# Mutating a minibinder against acyl carrier protein

The target was an acyl carrier protein from a Nitrospiraceae bacterium, one of a family of small, acidic proteins that carry growing acyl chains between enzymes. The site combined a partly hydrophobic helix with nearby acidic side chains and a loop.

Target sequence: MSEEINNVILDVLAKHTQIDREKVNLETRLNSIGVDSLMMVEIIFDLEERFDISIPDPEFVGQQNKQFETVADVVRVVKDLIEQQTAS

Starting sequence of the 90-residue binder: PSRRDKERAVRQVKREVFNKLKKRLLYAKNEEGVSQRKIDEFLEIMLRVSRDRAREALAELGSLNEAEIAELVDEIVAEVNRIWDAVLAQ

In silico complex, binder last:
Amino acid sequence: MSEEINNVILDVLAKHTQIDREKVNLETRLNSIGVDSLMMVEIIFDLEERFDISIPDPEFVGQQNKQFETVADVVRVVKDLIEQQTAS
Amino acid sequence: PSRRDKERAVRQVKREVFNKLKKRLLYAKNEEGVSQRKIDEFLEIMLRVSRDRAREALAELGSLNEAEIAELVDEIVAEVNRIWDAVLAQ
């Protein structure tokens, strides 16, 4: 479950950045692999669909530099939201 | 439909509205001589046109009344506007 969530997130990041999947890890900084504001929005939409969660706009708009600095930040937020929003 | 089904539909409509504007807004932002004010005016116009599409998509759920649809359309348009404002400011 946790490893599956990590793998899906890494796959989505690799898909949008066109970086080899093996070169992206939890310590990777998002700006170092070319994730700008538009790409982050598109990544968030993809993650919302794949995990069936809603990620609040303040989480990725206007606060991106403070909350989503690394891949680990994305993983943490997604896991928290899955736990909070999925009860099935 | 369930609350989860409604949330999925809202996310899908928001994504659809956002994406329909993407190529035109980014093209306008990169066009030489177009001020930010003109881009903001264009965004407002495109969002106004997008309201009918969003309304139609939500109506297809079949379980929402007109007041619910209007409220959700307002929320979707406001959210898409905020996202595009932030993206275009970069």

The starting binder relied mostly on helix 1. Its Phe18 lay against target Leu38, Val41 and Phe45, while its Arg4, Arg8 and Arg11 formed salt bridges with target Asp52. Binder helix 3 added contacts through Ile83, Val87 and Gln90.

All structures and outcomes here came from computation, not from experiment. Each design was made from, and compared with, the best one so far, called the baseline.

## E41R and N65S

The prediction for E41R with N65S was that binding went sharply down. Neither binder Glu41, in helix 2, nor Asn65, in a loop, had held a steady target contact. The variant could not be placed reliably on the target, and the contacts did not explain why.

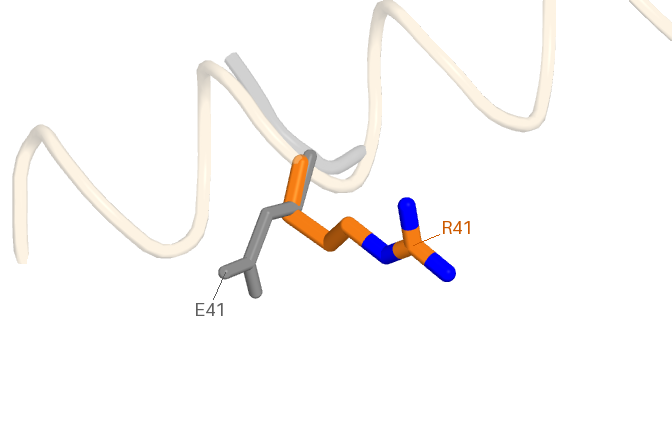
Close-up of E41R, with the old side chain gray and the new one orange; target residues, blue in close-ups, were too distant to draw. The close-ups each come from a single predicted structure, whose polar contacts are dashed; a bond that most other predictions lack is treated as absent in the text.

## K22L and E79R

K22L with E79R likely made a far looser binder than the baseline, according to the modelling. Leucine could not keep the salt bridge from binder Lys22 to target Glu42, while Glu79 in binder helix 3 had no steady partner. No dependable pose emerged, and neither mutation could be singled out.

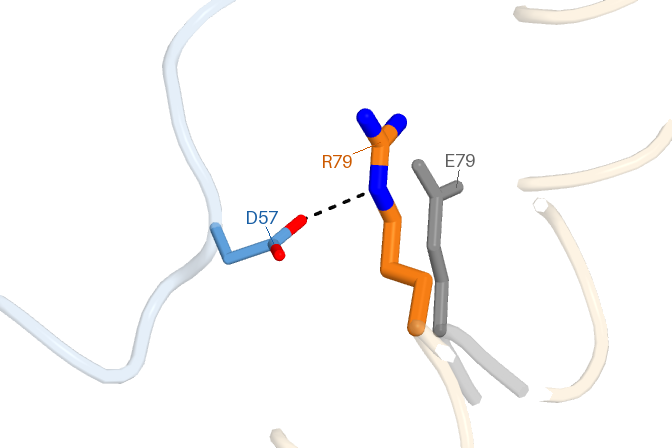
Close-up of E79R with target Asp57.

## R11K and F18L

The computed effect of R11K with F18L on binding was strongly negative. Besides pairing with target Asp52, binder Arg11 had hydrogen-bonded to target Ser54 and the Ile53 backbone. Lysine has fewer hydrogen-bonding groups, and leucine offers the hydrophobic patch less surface than phenylalanine. Either loss might explain why the binder found no convincing position.

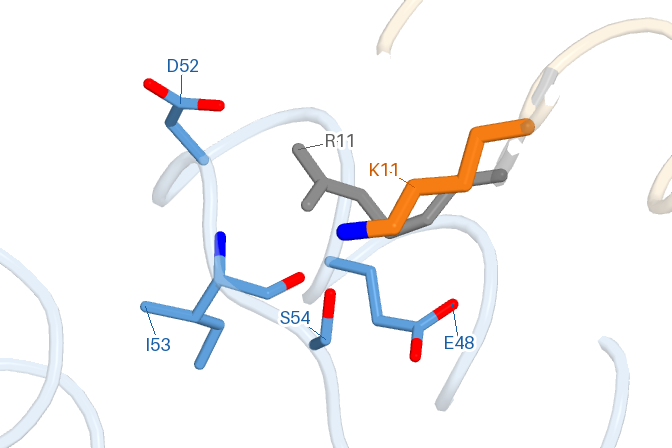
R11K laid onto the baseline pose, with target Glu48, Asp52, Ile53 and Ser54.

## R11K and K22E

With R11K and K22E in place, the binder was predicted to fall far short of the baseline. Lysine again replaced binder Arg11, and K22E put a negative charge where the binder had paired with target Glu42. Repulsion was a plausible contributor, although the pose was too uncertain to show it.

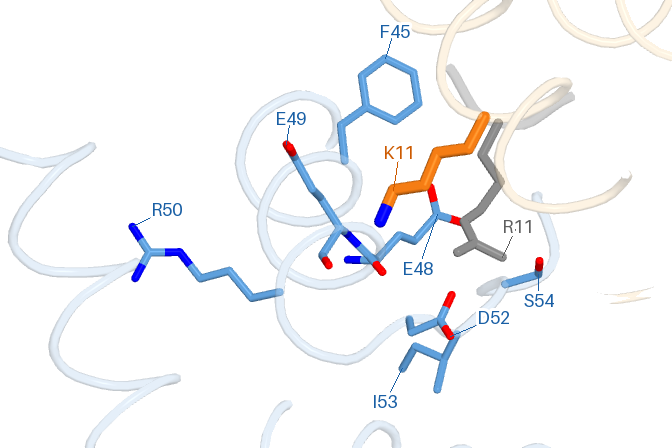
R11K laid onto the baseline pose, with target residues including Glu48, Asp52, Ile53 and Ser54.

## R82K and I83E

R82K with I83E rendered the modelled binder much less sticky toward the target. In helix 3, binder Ile83 had rested on target Val41, while Arg82 had no lasting contact. An extra carboxylate may have been unwelcome near this acidic target, but there was no trustworthy pose to check.

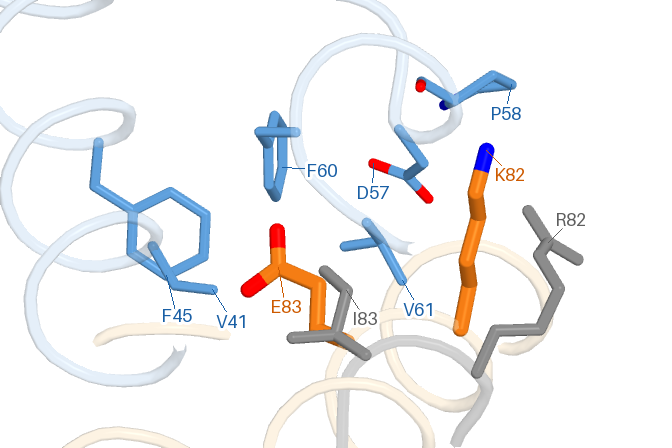
I83E and R82K laid onto the baseline pose, with target residues including Val41, Phe45, Asp57 and Phe60.

## E41R

The predicted affinity of the E41R variant came out behind the baseline. Binder position 41 made no steady contact with either side chain. Elsewhere, binder Lys14 gained a salt bridge to target Glu48 and binder Ala86 met target Val61, while binder Leu26 left target Leu38. These indirect changes gave no clear reason for the decline.

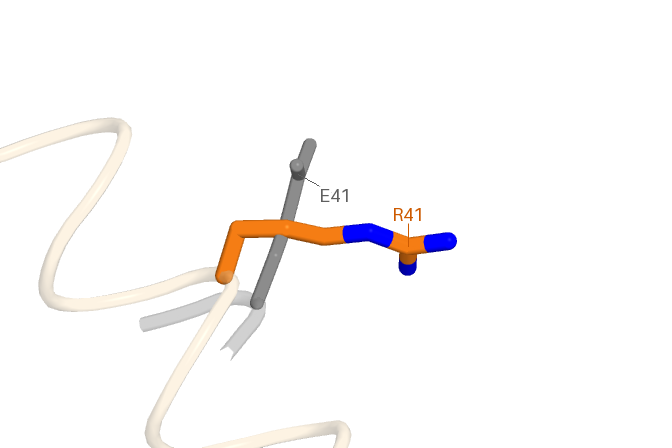
Close-up of E41R, with no target residue near enough to draw.

## R4K and R11E

For R4K with R11E, the computed call was a steep drop in binding. Binder Arg4 had hydrogen-bonded to the backbone of target Asp52 and Gln85, and both arginines had paired with Asp52. Glutamate at position 11 probably turned attraction into repulsion, though the variant had no reliable pose and R4K may also have contributed.

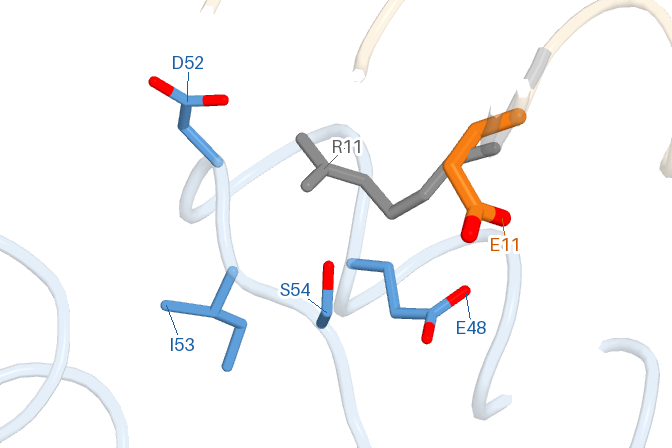
R11E laid onto the baseline pose, with target Glu48, Asp52, Ile53 and Ser54.

## K14A

K14A was predicted to make the binder far looser than the baseline. Binder Lys14 had only grazed target Phe45 and Glu48, yet alanine left the complex without a well-defined arrangement. Such light contacts did not account for so large a loss. The lysine's charge may have helped attract the acidic surface from a distance.

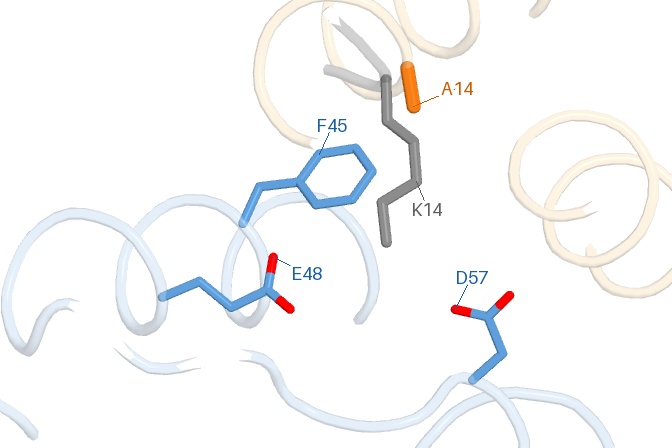
K14A laid onto the baseline pose, with target Phe45, Glu48 and Asp57.

## R8L and K22Q

R8L with K22Q had a large negative effect on modelled binding. Binder Arg8 had formed a salt bridge with target Asp52, and binder Lys22 another with target Glu42. Losing both positive charges may have weakened the overall attraction, but the new contacts could not be established.

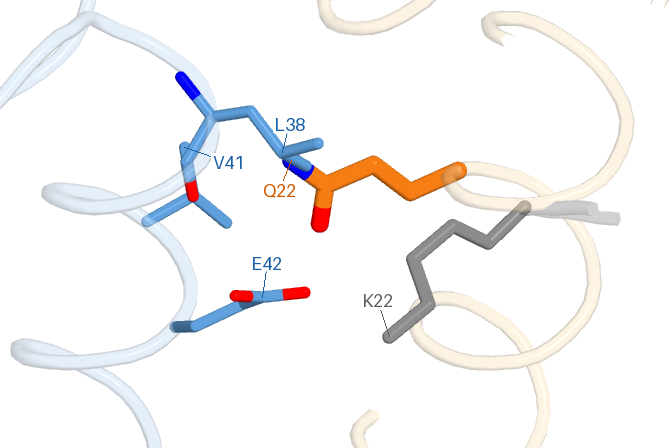
K22Q laid onto the baseline pose, with target Leu38, Val41 and Glu42.

## N65S

With N65S alone, the binder was predicted to outbind the baseline, which until then had been the starting design. Neither asparagine nor serine at this binder loop position steadily touched the target, so the contacts left the gain unexplained. The earlier pairing with E41R had hidden this benefit. N65S was carried forward.

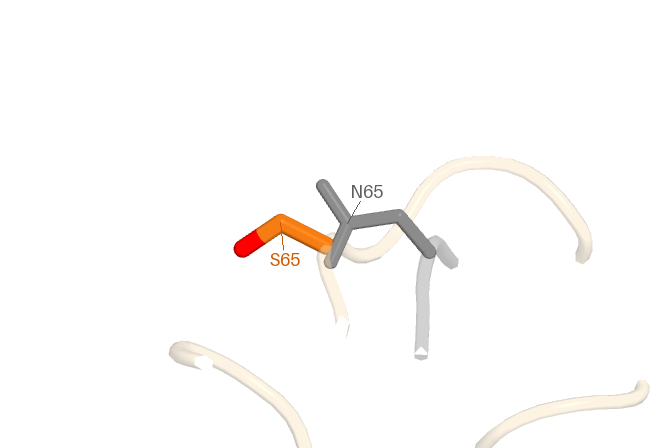
Close-up of N65S, with no target residue near enough to draw.

## E44S and I83R

E44S with I83R rendered the binder much stickier in the prediction, and both joined N65S in the baseline. Binder Ser44 brushed target Phe60 and Val61, where Glu44 had made no steady contact. Binder Arg83 gave up the isoleucine's packing on target Val41 and found no regular partner.

The pose also shifted. Binder Glu7 gained a hydrogen bond to target Ser54, and binder Lys14 settled against target Phe45 and formed a salt bridge with Asp57. Binder Val87 left target Ser37 and Leu38, and binder Arg8 kept only its salt bridge to Asp52. In this pose, Leu43 and Leu47 of binder helix 2 lay on the target's hydrophobic patch.

Both mutations made the binder more positive, which may have suited the acidic target, but neither could be credited alone.

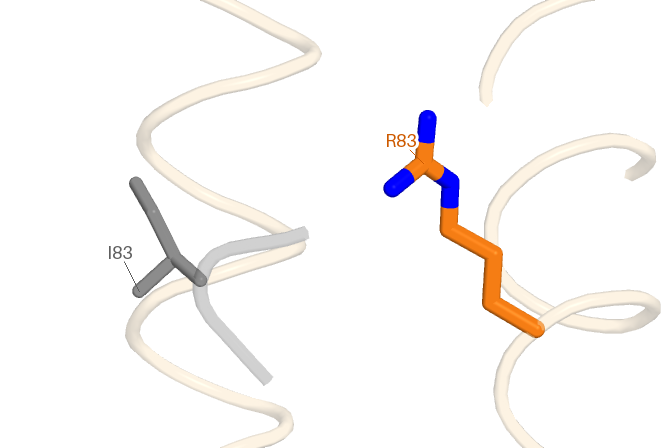
I83R with the old binder laid onto the new pose and no target residue near enough to draw.

## R15F and L47F

The expected affinity of the variant with R15F and L47F came out about even with the baseline, and neither was kept. Binder Phe15 still lay against target Phe45 but lost the arginine's salt bridge to Glu49. Binder Phe47 retained the leucine's contacts with target Val41, Phe45, Asp57 and Pro58, and added Phe60. A gain may have offset a loss, or both may have mattered little.

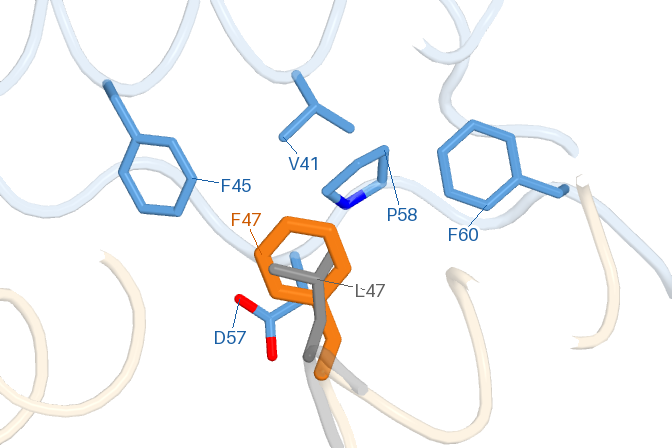
Close-up of L47F with target Val41, Phe45, Asp57, Pro58 and Phe60.

## R4Q and K22E

The prediction for R4Q with K22E was that binding fell heavily. Glutamine removed the charge that binder Arg4 had offered target Asp52, and glutamate placed a like charge where binder Lys22 had met target Glu42. No credible pose remained, consistent with a poorer electrostatic match.

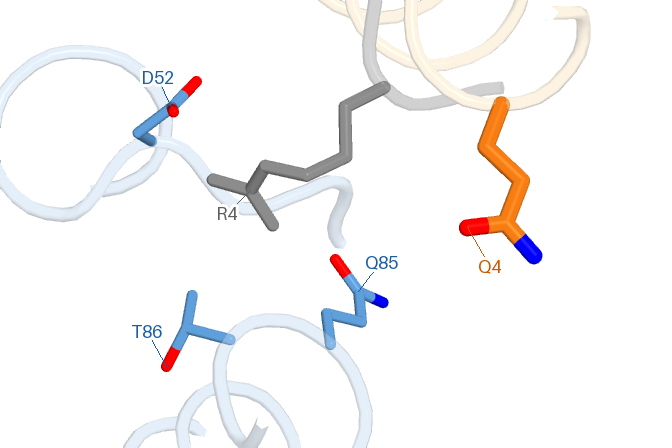
R4Q laid onto the baseline pose, with target Asp52, Gln85 and Thr86.

## D40N

D40N likely left the modelled binder neither tighter nor looser, and the baseline stood. Like aspartate, binder Asn40 hydrogen-bonded to target Ser37 and lay against Phe60, and it also reached the Gly62 backbone. Binder Gln36 gained contact with target Gln63, while binder Leu43 and Leu47 lost target Phe60 and Val41, respectively. The charge at position 40 seemed dispensable.

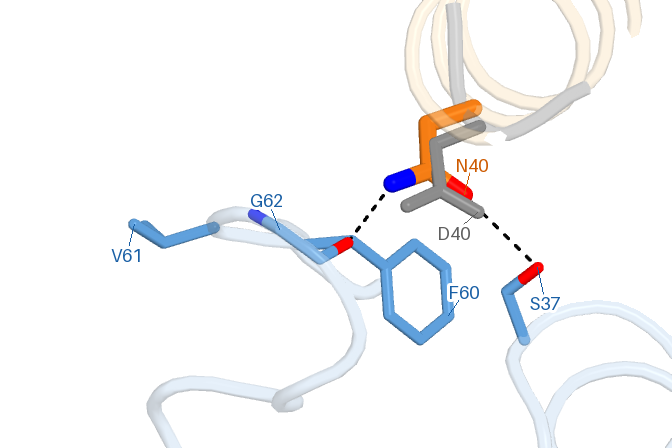
Close-up of D40N with target Ser37, Phe60, Val61 and Gly62.

## A78P

The computed effect of A78P on binding was roughly neutral, and it was not retained. Position 78 in binder helix 3 had no steady target contact before or after, although binder Leu47 lost its contact with target Val41. Proline usually strains a helix, but any such cost did not show in the outcome.

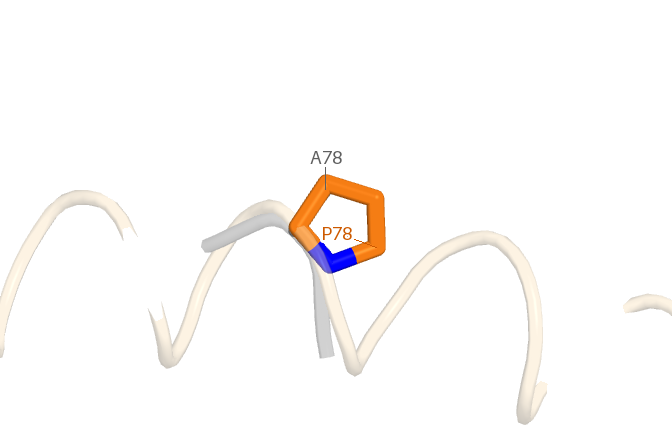
Close-up of A78P, with no target residue near enough to draw.

## R4N and L43S

With R4N and L43S in place, the binder was predicted to underperform the baseline. The shorter binder Asn4 lost the arginine's salt bridge and hydrogen bonds and only skimmed target Gln85. Binder Leu43 had covered target Ser37, Leu38, Val41 and Phe60, whereas serine reached only Phe60.

Binder Phe18 also lost target Leu38, though binder Ile39 picked it up and binder Lys22 gained packing against target Glu42. Either shortened side chain could have caused the decline.

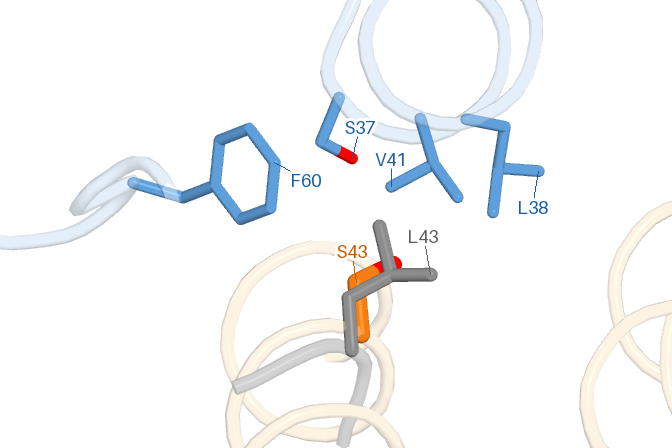
Close-up of L43S with target Ser37, Leu38, Val41 and Phe60.

## K22L and D40N

K22L with D40N rendered the modelled binder about as sticky as the baseline, and neither was adopted. Binder Leu22 traded the salt bridge to target Glu42 for packing on Leu38. Binder Asn40 kept its contacts with target Ser37 and Phe60, while binder Leu47 lost target Val41. Since D40N alone had been neutral, the Lys22 salt bridge appeared replaceable in this baseline.

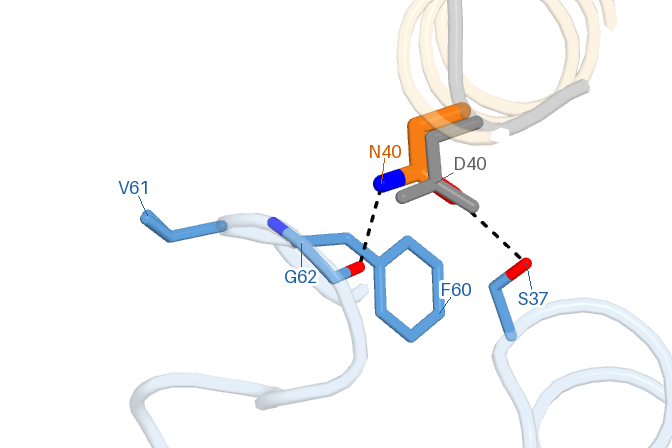
Close-up of D40N with target Ser37, Phe60, Val61 and Gly62.

## The design with E44S, N65S and I83R

The best design overall carried E44S, N65S and I83R. It had a confidently modelled interface and was predicted to bind far better than the start, although none of its new side chains made more than a glancing target contact.

Final sequence: PSRRDKERAVRQVKREVFNKLKKRLLYAKNEEGVSQRKIDEFLSIMLRVSRDRAREALAELGSLSEAEIAELVDEIVAEVNRRWDAVLAQ

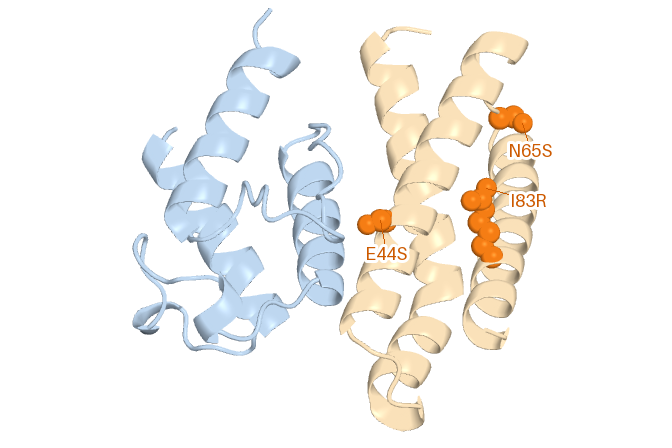
The whole final complex, with the target pale blue, the binder pale orange and the side chains changed by E44S, N65S and I83R as orange spheres.

## What this target wanted from a binder

The predictions favored a hydrophobic centre on binder helices 1 and 2. Phe18, Leu43 and Leu47 together covered target Leu38, Val41, Phe45, Pro58 and Phe60, with binder Leu25 and Leu26 adding to the cover on Leu38. At the edge, binder Gln36 and Asp40 hydrogen-bonded to target Ser37, and asparagine served equally well at position 40.

Around that centre, they favored long, positive side chains. Binder Arg4, Arg8 and Arg11 gathered around target Asp52, binder Lys14 and Arg51 paired with target Asp57, and binder Lys29 paired with target Asp36. The salt bridges from binder positions 15 and 22 seemed more negotiable, as each gave way to a hydrophobic residue in a double mutant with little predicted change.

The predictions argued against K14A and E41R, each unfavorable alone. With less certainty, because the mutations came in pairs, they also argued against acidic residues at binder positions 11, 22 and 83, replacing Arg4 or Arg11, and shrinking Phe18 or Leu43.